Biochemist: Which surface does the nanobody cover on this target, a toxin from Actinomycetes?

Structural biologist: It covers strands, part of a helix and nearby loops, where hydrophobic side chains lie among arginines and serines. The structures and binding outcomes are all computed estimates, and none has been measured.

Biochemist: The target sequence is: MEVKDSALKHGVRPEDIRHALVNVIIVHFFDDYRMVVGPARDGSLLEVAVNRSSEVIHAMPVRPKFLRRK

The starting nanobody is: EVQLVESGGGLVRAGGSLRLSCAASLRFLSGVTWDFGWFRQDPGKEREFVAAIYWDDGGTSYPDSVKGRFTISKDNARNAVYLQMNNLKPEDTAVYYCAVGKVAVRDARVYNYWGQGTQVTVSS

In silico complex, binder last:
């Protein structure tokens, strides 16, 4: 199990999370986690957070603030 | 495959040590940043996460089953990643794979490239 329950609460399916993680286009670094942006299987962009234990802790449709590369 | 090559596997007695190496293709040096992971697999089972190292700060991640015994490290000059395995146990016997992905997670299915694997056998 690599996906925490908190990551599933916005209705994003694990298969779409995996698709986004394979096809990451943007990475944002924070002290305790990384937020990445990548496409779901239908091409819509997701934001996905990964903690320092390499676990997925959050996934939802991307918010505009994460579309900037900085 | 041509992009990732593992080496350093072999037969070792319980309590012993091995150091695995993973050499990445020179083409990966330019324009792309990658996290590295080590996975292992017993026949008939899924690949199990063993270690990750992050490209940005060199941070590392381990499951409890190997924490304190295994250490992942990298050599940016050689574009290589290593897995130091100490205090080896018979249950560490497996084929060990090096993998790269844009972001390291514990799920093997998100990694973009894999090596062919190196066998580690720990005898009692």
């Amino acid at each position: 199990m690599e996906v925490k329950d908190s990551a599933l609460k916005h209705g994003v399916r694990p298969e779409d999370i995996r698709h986004a993680l394979v096809n990451v286009i943007i990475v944002h670094f924070f002290d305790d986690y990384r937020m990445v942006v990548g496409p779901a299987r239908d091409g819509s962009l997701l934001e996905v957070a990964v903690n320092r234990s390499s676990e997925v802790i959050h996934a939802m449709p991307v918010r505009p603030k994460f579309l900037r590369r900085k | 495959e041509v992009q990732l090559v593992e080496s350093g596997g072999g037969l070792v007695r319980a309590g012993g040590s091995l150091r695995l190496s993973c050499a990445a293709s020179l083409r990966f040096l330019s324009g792309v940043t990658w996290d590295f992971g080590w996975f292992r697999q017993d026949p008939g089972k899924e690949r199990e996460f063993v270690a990750a190292i992050y490209w940005d700060d060199g941070g590392t991640s381990y499951p409890d089953s190997v924490k304190g015994r295994f250490t992942i490290s990298k050599d940016n000059a050689r574009n290589a990643v290593y897995l130091q395995m100490n205090n080896l146990k018979p249950e560490d016997t497996a084929v060990y794979y090096c993998a790269v992905g844009k972001v390291a997670v514990r799920d093997a299915r998100v990694y973009n490239y894999w090596g062919q694997g190196t066998q580690v056998t720990v005898s009692s």

Numbering runs sequentially along each chain, without an antibody scheme. Each round mutates the incumbent, the best binder so far, and is judged against it. In the binder's CDR2, Ser61 touches target Ser53 and hydrogen-bonds to Ser54. Predict the consequence of S61N for engagement.

Structural biologist: Probably no change. Asparagine keeps those contacts, apparently serving as another small polar partner. The incumbent stays.

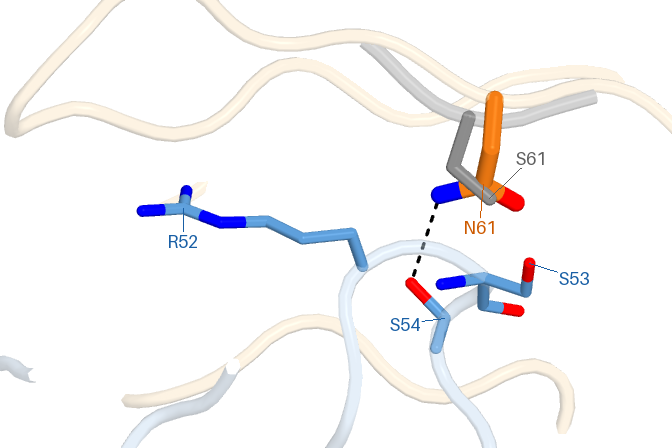
S61N is shown with target Arg52, Ser53 and Ser54, with the old side chain gray, the new one orange and target residues blue. These views use one predicted model apiece and draw its polar contacts as dashes; the description keeps to bonds found in a majority of the models.

Biochemist: Asp57 in CDR2 forms a salt bridge with target Arg52. Does the D57N variant hold on as well?

Structural biologist: No, it is predicted to hold far less well. Asparagine only grazes Arg52, and several hydrogen bonds to that target region disappear, despite gains elsewhere. With side-chain size almost unchanged, the lost charge is the likely cause.

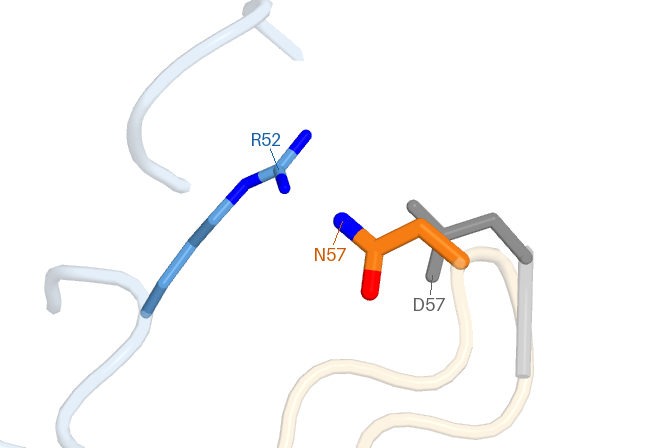
D57N is shown with target Arg52.

Biochemist: Asp107 in CDR3 pairs with target Arg18. Would you expect D107G to help?

Structural biologist: No, it should greatly hinder engagement. The variant cannot be placed reliably on the target, so its contacts are unknown. Glycine may make the loop too flexible.

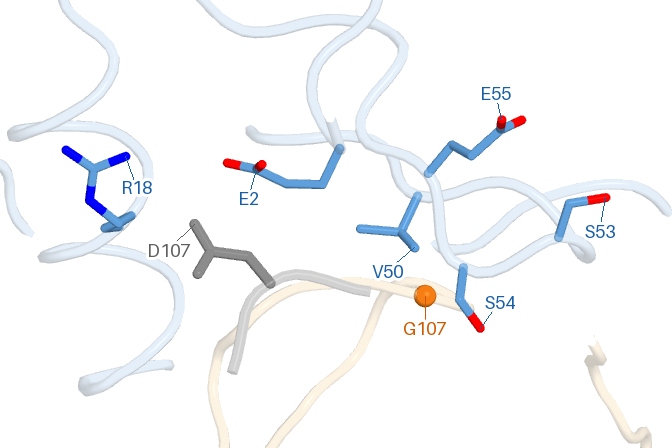
D107G is overlaid on the incumbent's pose, near target Glu2, Arg18 and Ser54.

Biochemist: Say what D107F, replacing that same partner of Arg18, does to the interaction.

Structural biologist: Nothing notable; the modelled interaction holds. Phenylalanine rests against target Met1, Leu21 and Val56, while binder Arg109 gains a salt bridge to target Glu15. These may offset the lost charge pair, but the mutation is not kept.

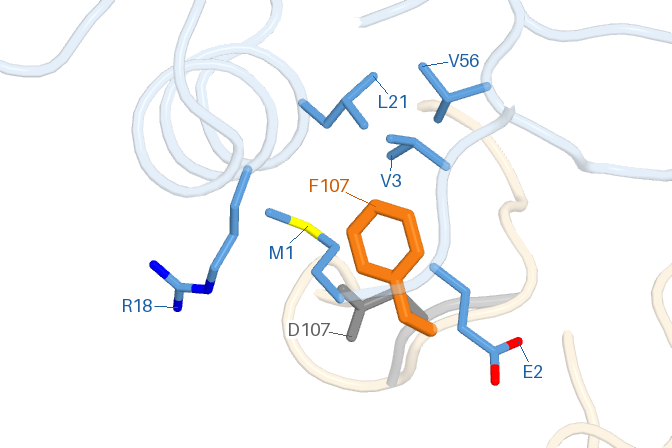
D107F is shown with target Met1, Arg18, Leu21 and Val56.

Biochemist: Asn112 in CDR3 hydrogen-bonds to the backbone of target Val22. Is N112Y enhancing, neutral or detrimental for affinity?

Structural biologist: Detrimental, by prediction. Tyrosine keeps the bond and adds packing on Val22, but binder Val103 and Val110 lose touch with target Leu21 and Arg18, respectively. The large ring may displace the loop from the helix.

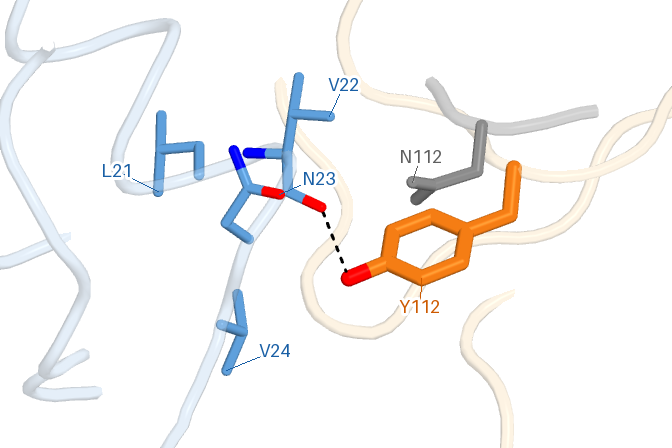
N112Y is shown with target Leu21 through Val24.

Biochemist: Back to binder Ser61, which contacts target Ser53 and Ser54. Predict the consequence of S61I.

Structural biologist: Probably weaker engagement. Isoleucine touches Ser54, but its side chain cannot hydrogen-bond, and binder Val105 loses its packing on target Leu21 and Val50. Since asparagine is tolerated, this position seems to prefer polarity.

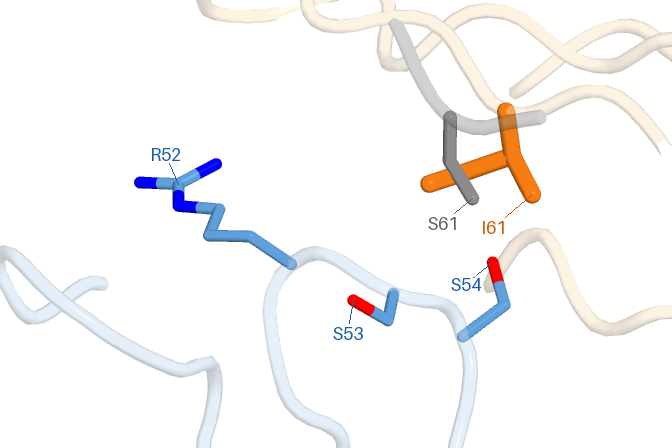
S61I is shown with target Arg52, Ser53 and Ser54.

Biochemist: D107E lengthens the binder acid that pairs with target Arg18. Does this variant hold on as well?

Structural biologist: Yes, about as well in the prediction. Glutamate instead lies against target Met1 and hydrogen-bonds to its backbone. Aspartate stays, though its salt bridge appears replaceable when another side chain finds alternative contacts.

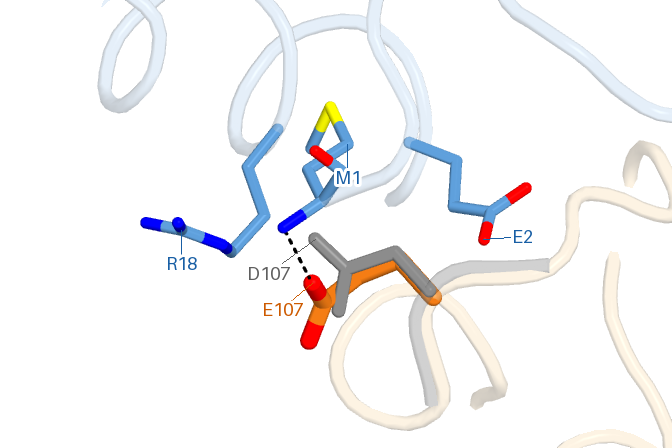
D107E is shown with target Met1, Glu2 and Arg18.

Biochemist: Would you expect D57H, replacing the binder's salt-bridge partner for target Arg52, to help?

Structural biologist: No, it should hinder engagement severely. Histidine leans on Arg52 without a salt bridge, and binder Tyr54 loses its hold on that arginine. As with asparagine, the missing negative charge probably matters.

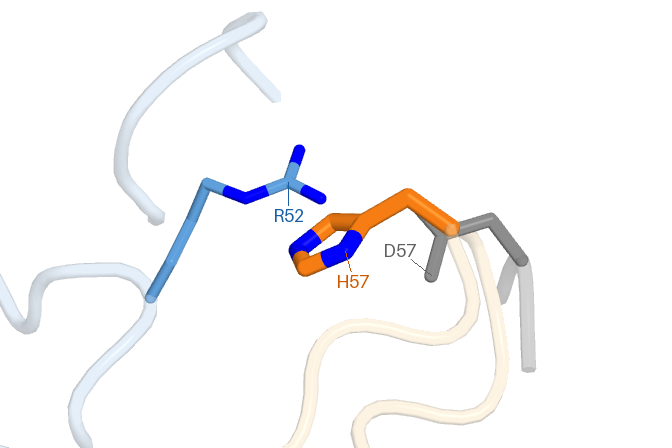
D57H is shown with target Arg52.

Biochemist: Lys102 in CDR3 lies against target Val24. Say what K102R does to the interaction.

Structural biologist: It tightens the predicted interaction, and this variant becomes the incumbent. Arginine still touches Val24. Binder Asp56 gains a salt bridge to target Arg34, while some packing on target Leu21 is lost. That bridge also appears in poorer variants, so the contacts do not clearly explain the gain.

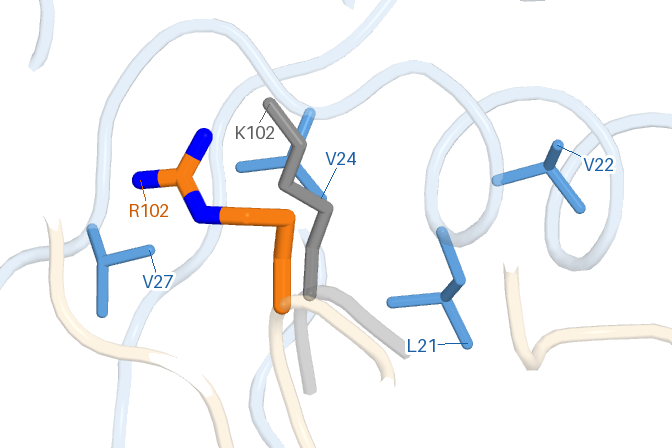
K102R is shown with target Leu21, Val22, Val24 and Val27.

Biochemist: Arg106 in CDR3 touches target Glu2 and Ser54 and hydrogen-bonds to the backbone of Ser53 and Ser54. How would you classify R106H?

Structural biologist: Neutral for computed affinity, so arginine stays. Histidine retains only the packing on Ser54, while binder Val103 regains target Leu21. The lost hydrogen bonds seem dispensable or compensated.

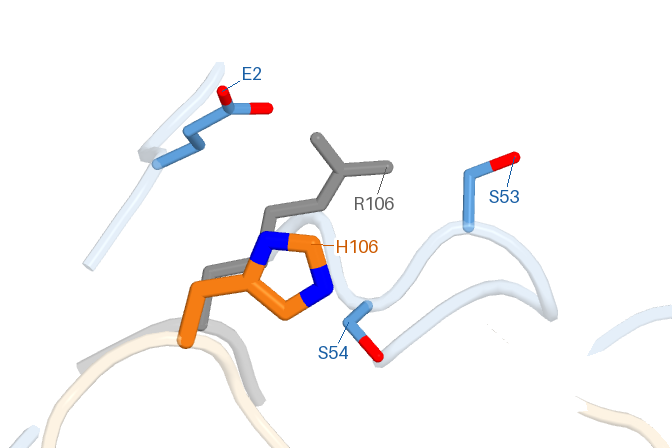
R106H is shown with target Glu2, Ser53 and Ser54.

Biochemist: Ala52 in CDR2 just brushes target Ser54. Predict the consequence of A52L.

Structural biologist: Probably stronger engagement, and the mutation is carried forward. Leucine hardly reaches Ser54 either, but binder Asp56 gains a salt bridge to target Arg52, while binder Tyr54 loses hydrogen bonds to the target backbone. The benefit may be indirect, with leucine reshaping CDR2.

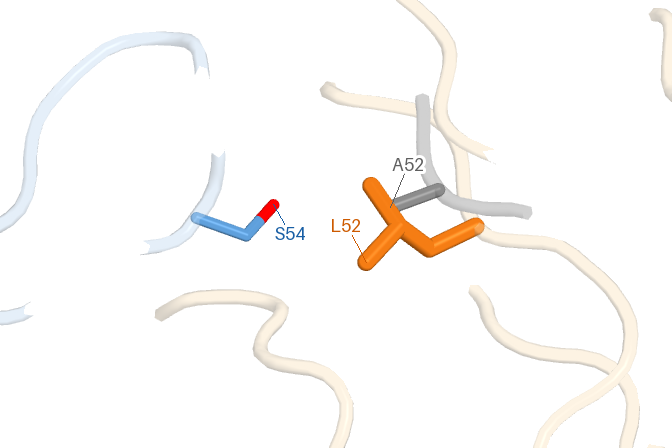
A52L is shown with target Ser54.

Biochemist: Asp35 in CDR1 forms a salt bridge with target Arg34. Does the D35F variant hold on as well?

Structural biologist: No, its expected hold is much weaker. Phenylalanine contacts Arg34 but cannot balance its charge, and binder Asp56 loses target Phe29 and Arg52. Both the lost acid and the added bulk could contribute.

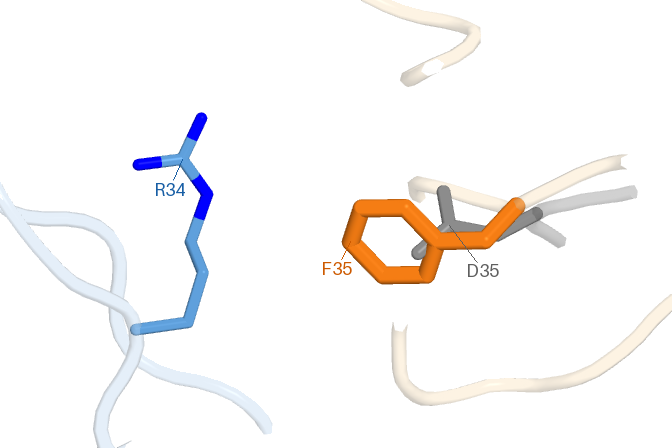
D35F is shown with target Arg34.

Biochemist: Arg109 in CDR3 sits against target Arg18, bringing like charges together. Would you expect R109E to help?

Structural biologist: No, predicted engagement seems unaffected. Glutamate makes a salt bridge with Arg18, but binder Val110 loses contact with that arginine. The changes may cancel, or competition from water may limit the bridge's value. The incumbent stands.

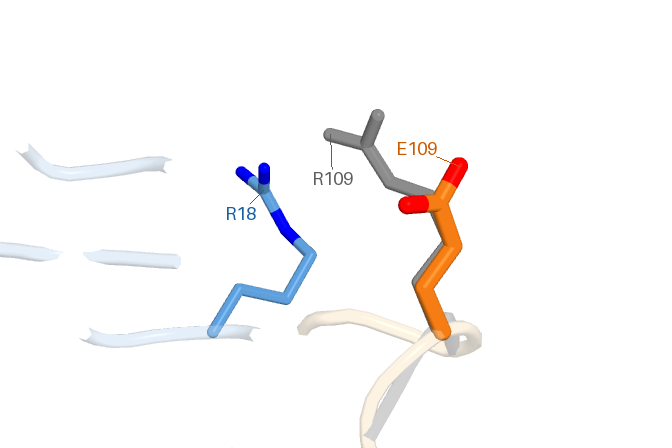
R109E is shown with target Arg18.

Biochemist: Val110 in CDR3 nestles against target Arg18 and Leu21. Say what V110F does.

Structural biologist: It greatly loosens the modelled interaction. The ring also reaches target Met1 and Val22, but the salt bridges from binder Asp56 to target Arg52 and binder Asp107 to target Arg18 break. Extra bulk against the helix probably shifts the whole fit.

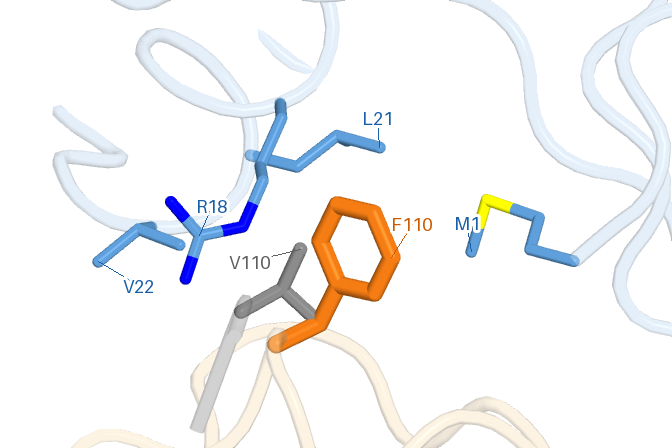
V110F is shown with target Met1, Arg18, Leu21 and Val22.

Biochemist: Tyr54 in CDR2 rests on target Arg34 and hydrogen-bonds to target Ser54. Classify the effect of Y54F on affinity.

Structural biologist: Enhancing, as computed, so it joins the incumbent. Phenylalanine gives up the hydrogen bond but fits against target Arg34, Arg52 and Ser54, and binder Val105 regains target Val50. Removing the hydroxyl may let the ring settle more snugly.

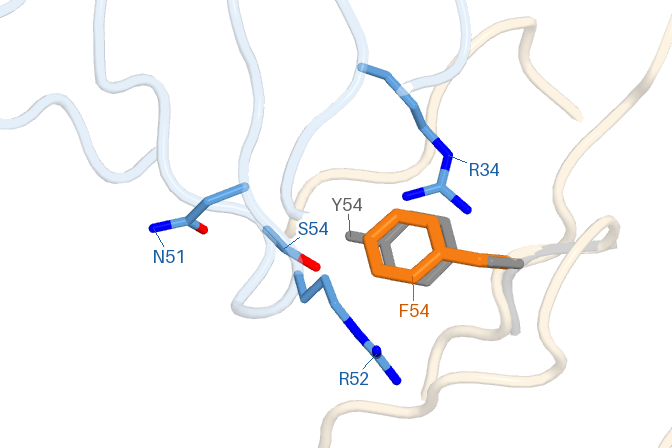
Y54F is shown with target Arg34, Asn51, Arg52 and Ser54.

Biochemist: Gly59 in CDR2 has no consistent contact with the target. Predict the consequence of G59S.

Structural biologist: Probably no change in engagement. Serine reaches target Arg52, and binder Arg102 and Val103 pick up contacts with target Arg34. These apparently add little, and glycine stays.

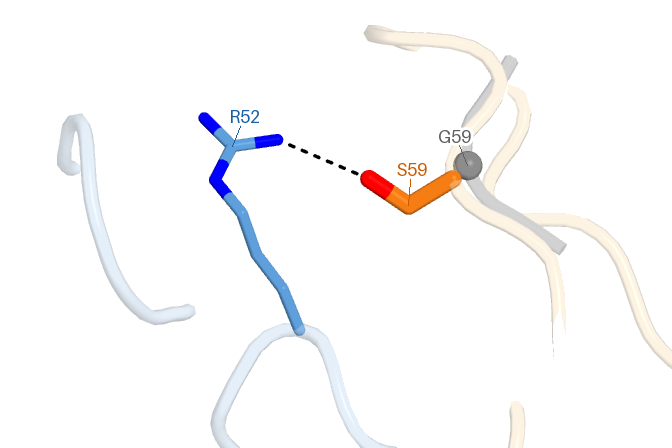
G59S is shown with target Arg52.

Biochemist: Binder Arg102 lies against target Val24. Does the R102L variant hold on as well?

Structural biologist: No, it is predicted to hold far less well. Leucine still touches Val24, but binder Thr33 loses target Phe29 and binder Val103 loses target Val36. Lysine and arginine both do better, suggesting that length or positive charge helps position the loops.

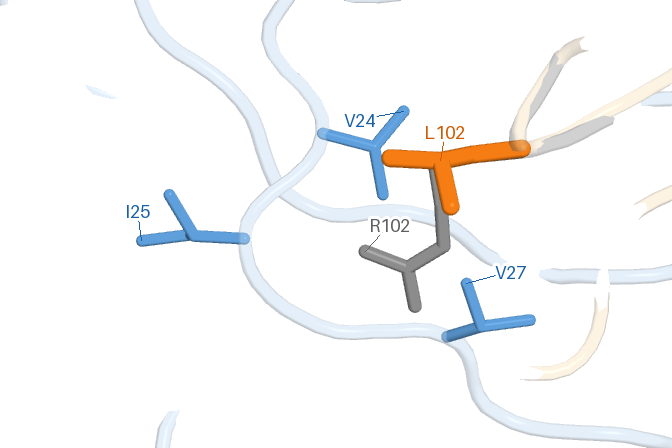
R102L is shown with target Val24, Ile25 and Val27.

Biochemist: Which design is best overall?

Structural biologist: The one carrying K102R, A52L and Y54F. It is predicted to bind far better than the start, with a confidently modelled interface.

Its sequence is: EVQLVESGGGLVRAGGSLRLSCAASLRFLSGVTWDFGWFRQDPGKEREFVALIFWDDGGTSYPDSVKGRFTISKDNARNAVYLQMNNLKPEDTAVYYCAVGRVAVRDARVYNYWGQGTQVTVSS

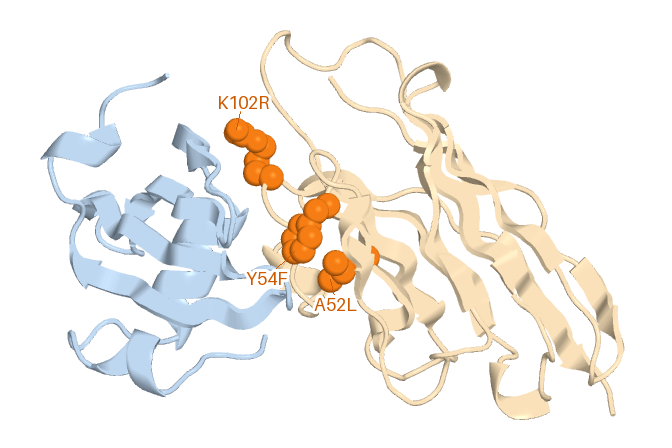
The final complex shows the target in pale blue and the binder in pale orange, with the side chains from A52L, Y54F and K102R as orange spheres.

Biochemist: What does this target want from a binder?

Structural biologist: The predictions favor acids facing target Arg34 and Arg52. Binder Asp35 and Asp57 tolerate none of the replacements tried, and Asp56 adds further charge pairing. In the same region, the binder does better with phenylalanine at 54 to lie against those arginines, and with leucine at 52, perhaps for support.

In CDR3, Val103, Val105 and Val110 cover the hydrophobic patch of target Leu21, Val36 and Val50, while Asn112 bonds to the helix backbone. Arginine is the preferred residue at binder position 102, and a small polar side chain suits 61 in CDR2. Binder positions 59, 106, 107 and 109 allow some variation without gain.

The predictions argue against removing the acids at binder positions 35 and 57, and against glycine at 107, leucine at 102, isoleucine at 61 and large rings at 110 or 112. They favor preserving the fit of the whole interface over simply adding contacts at one residue.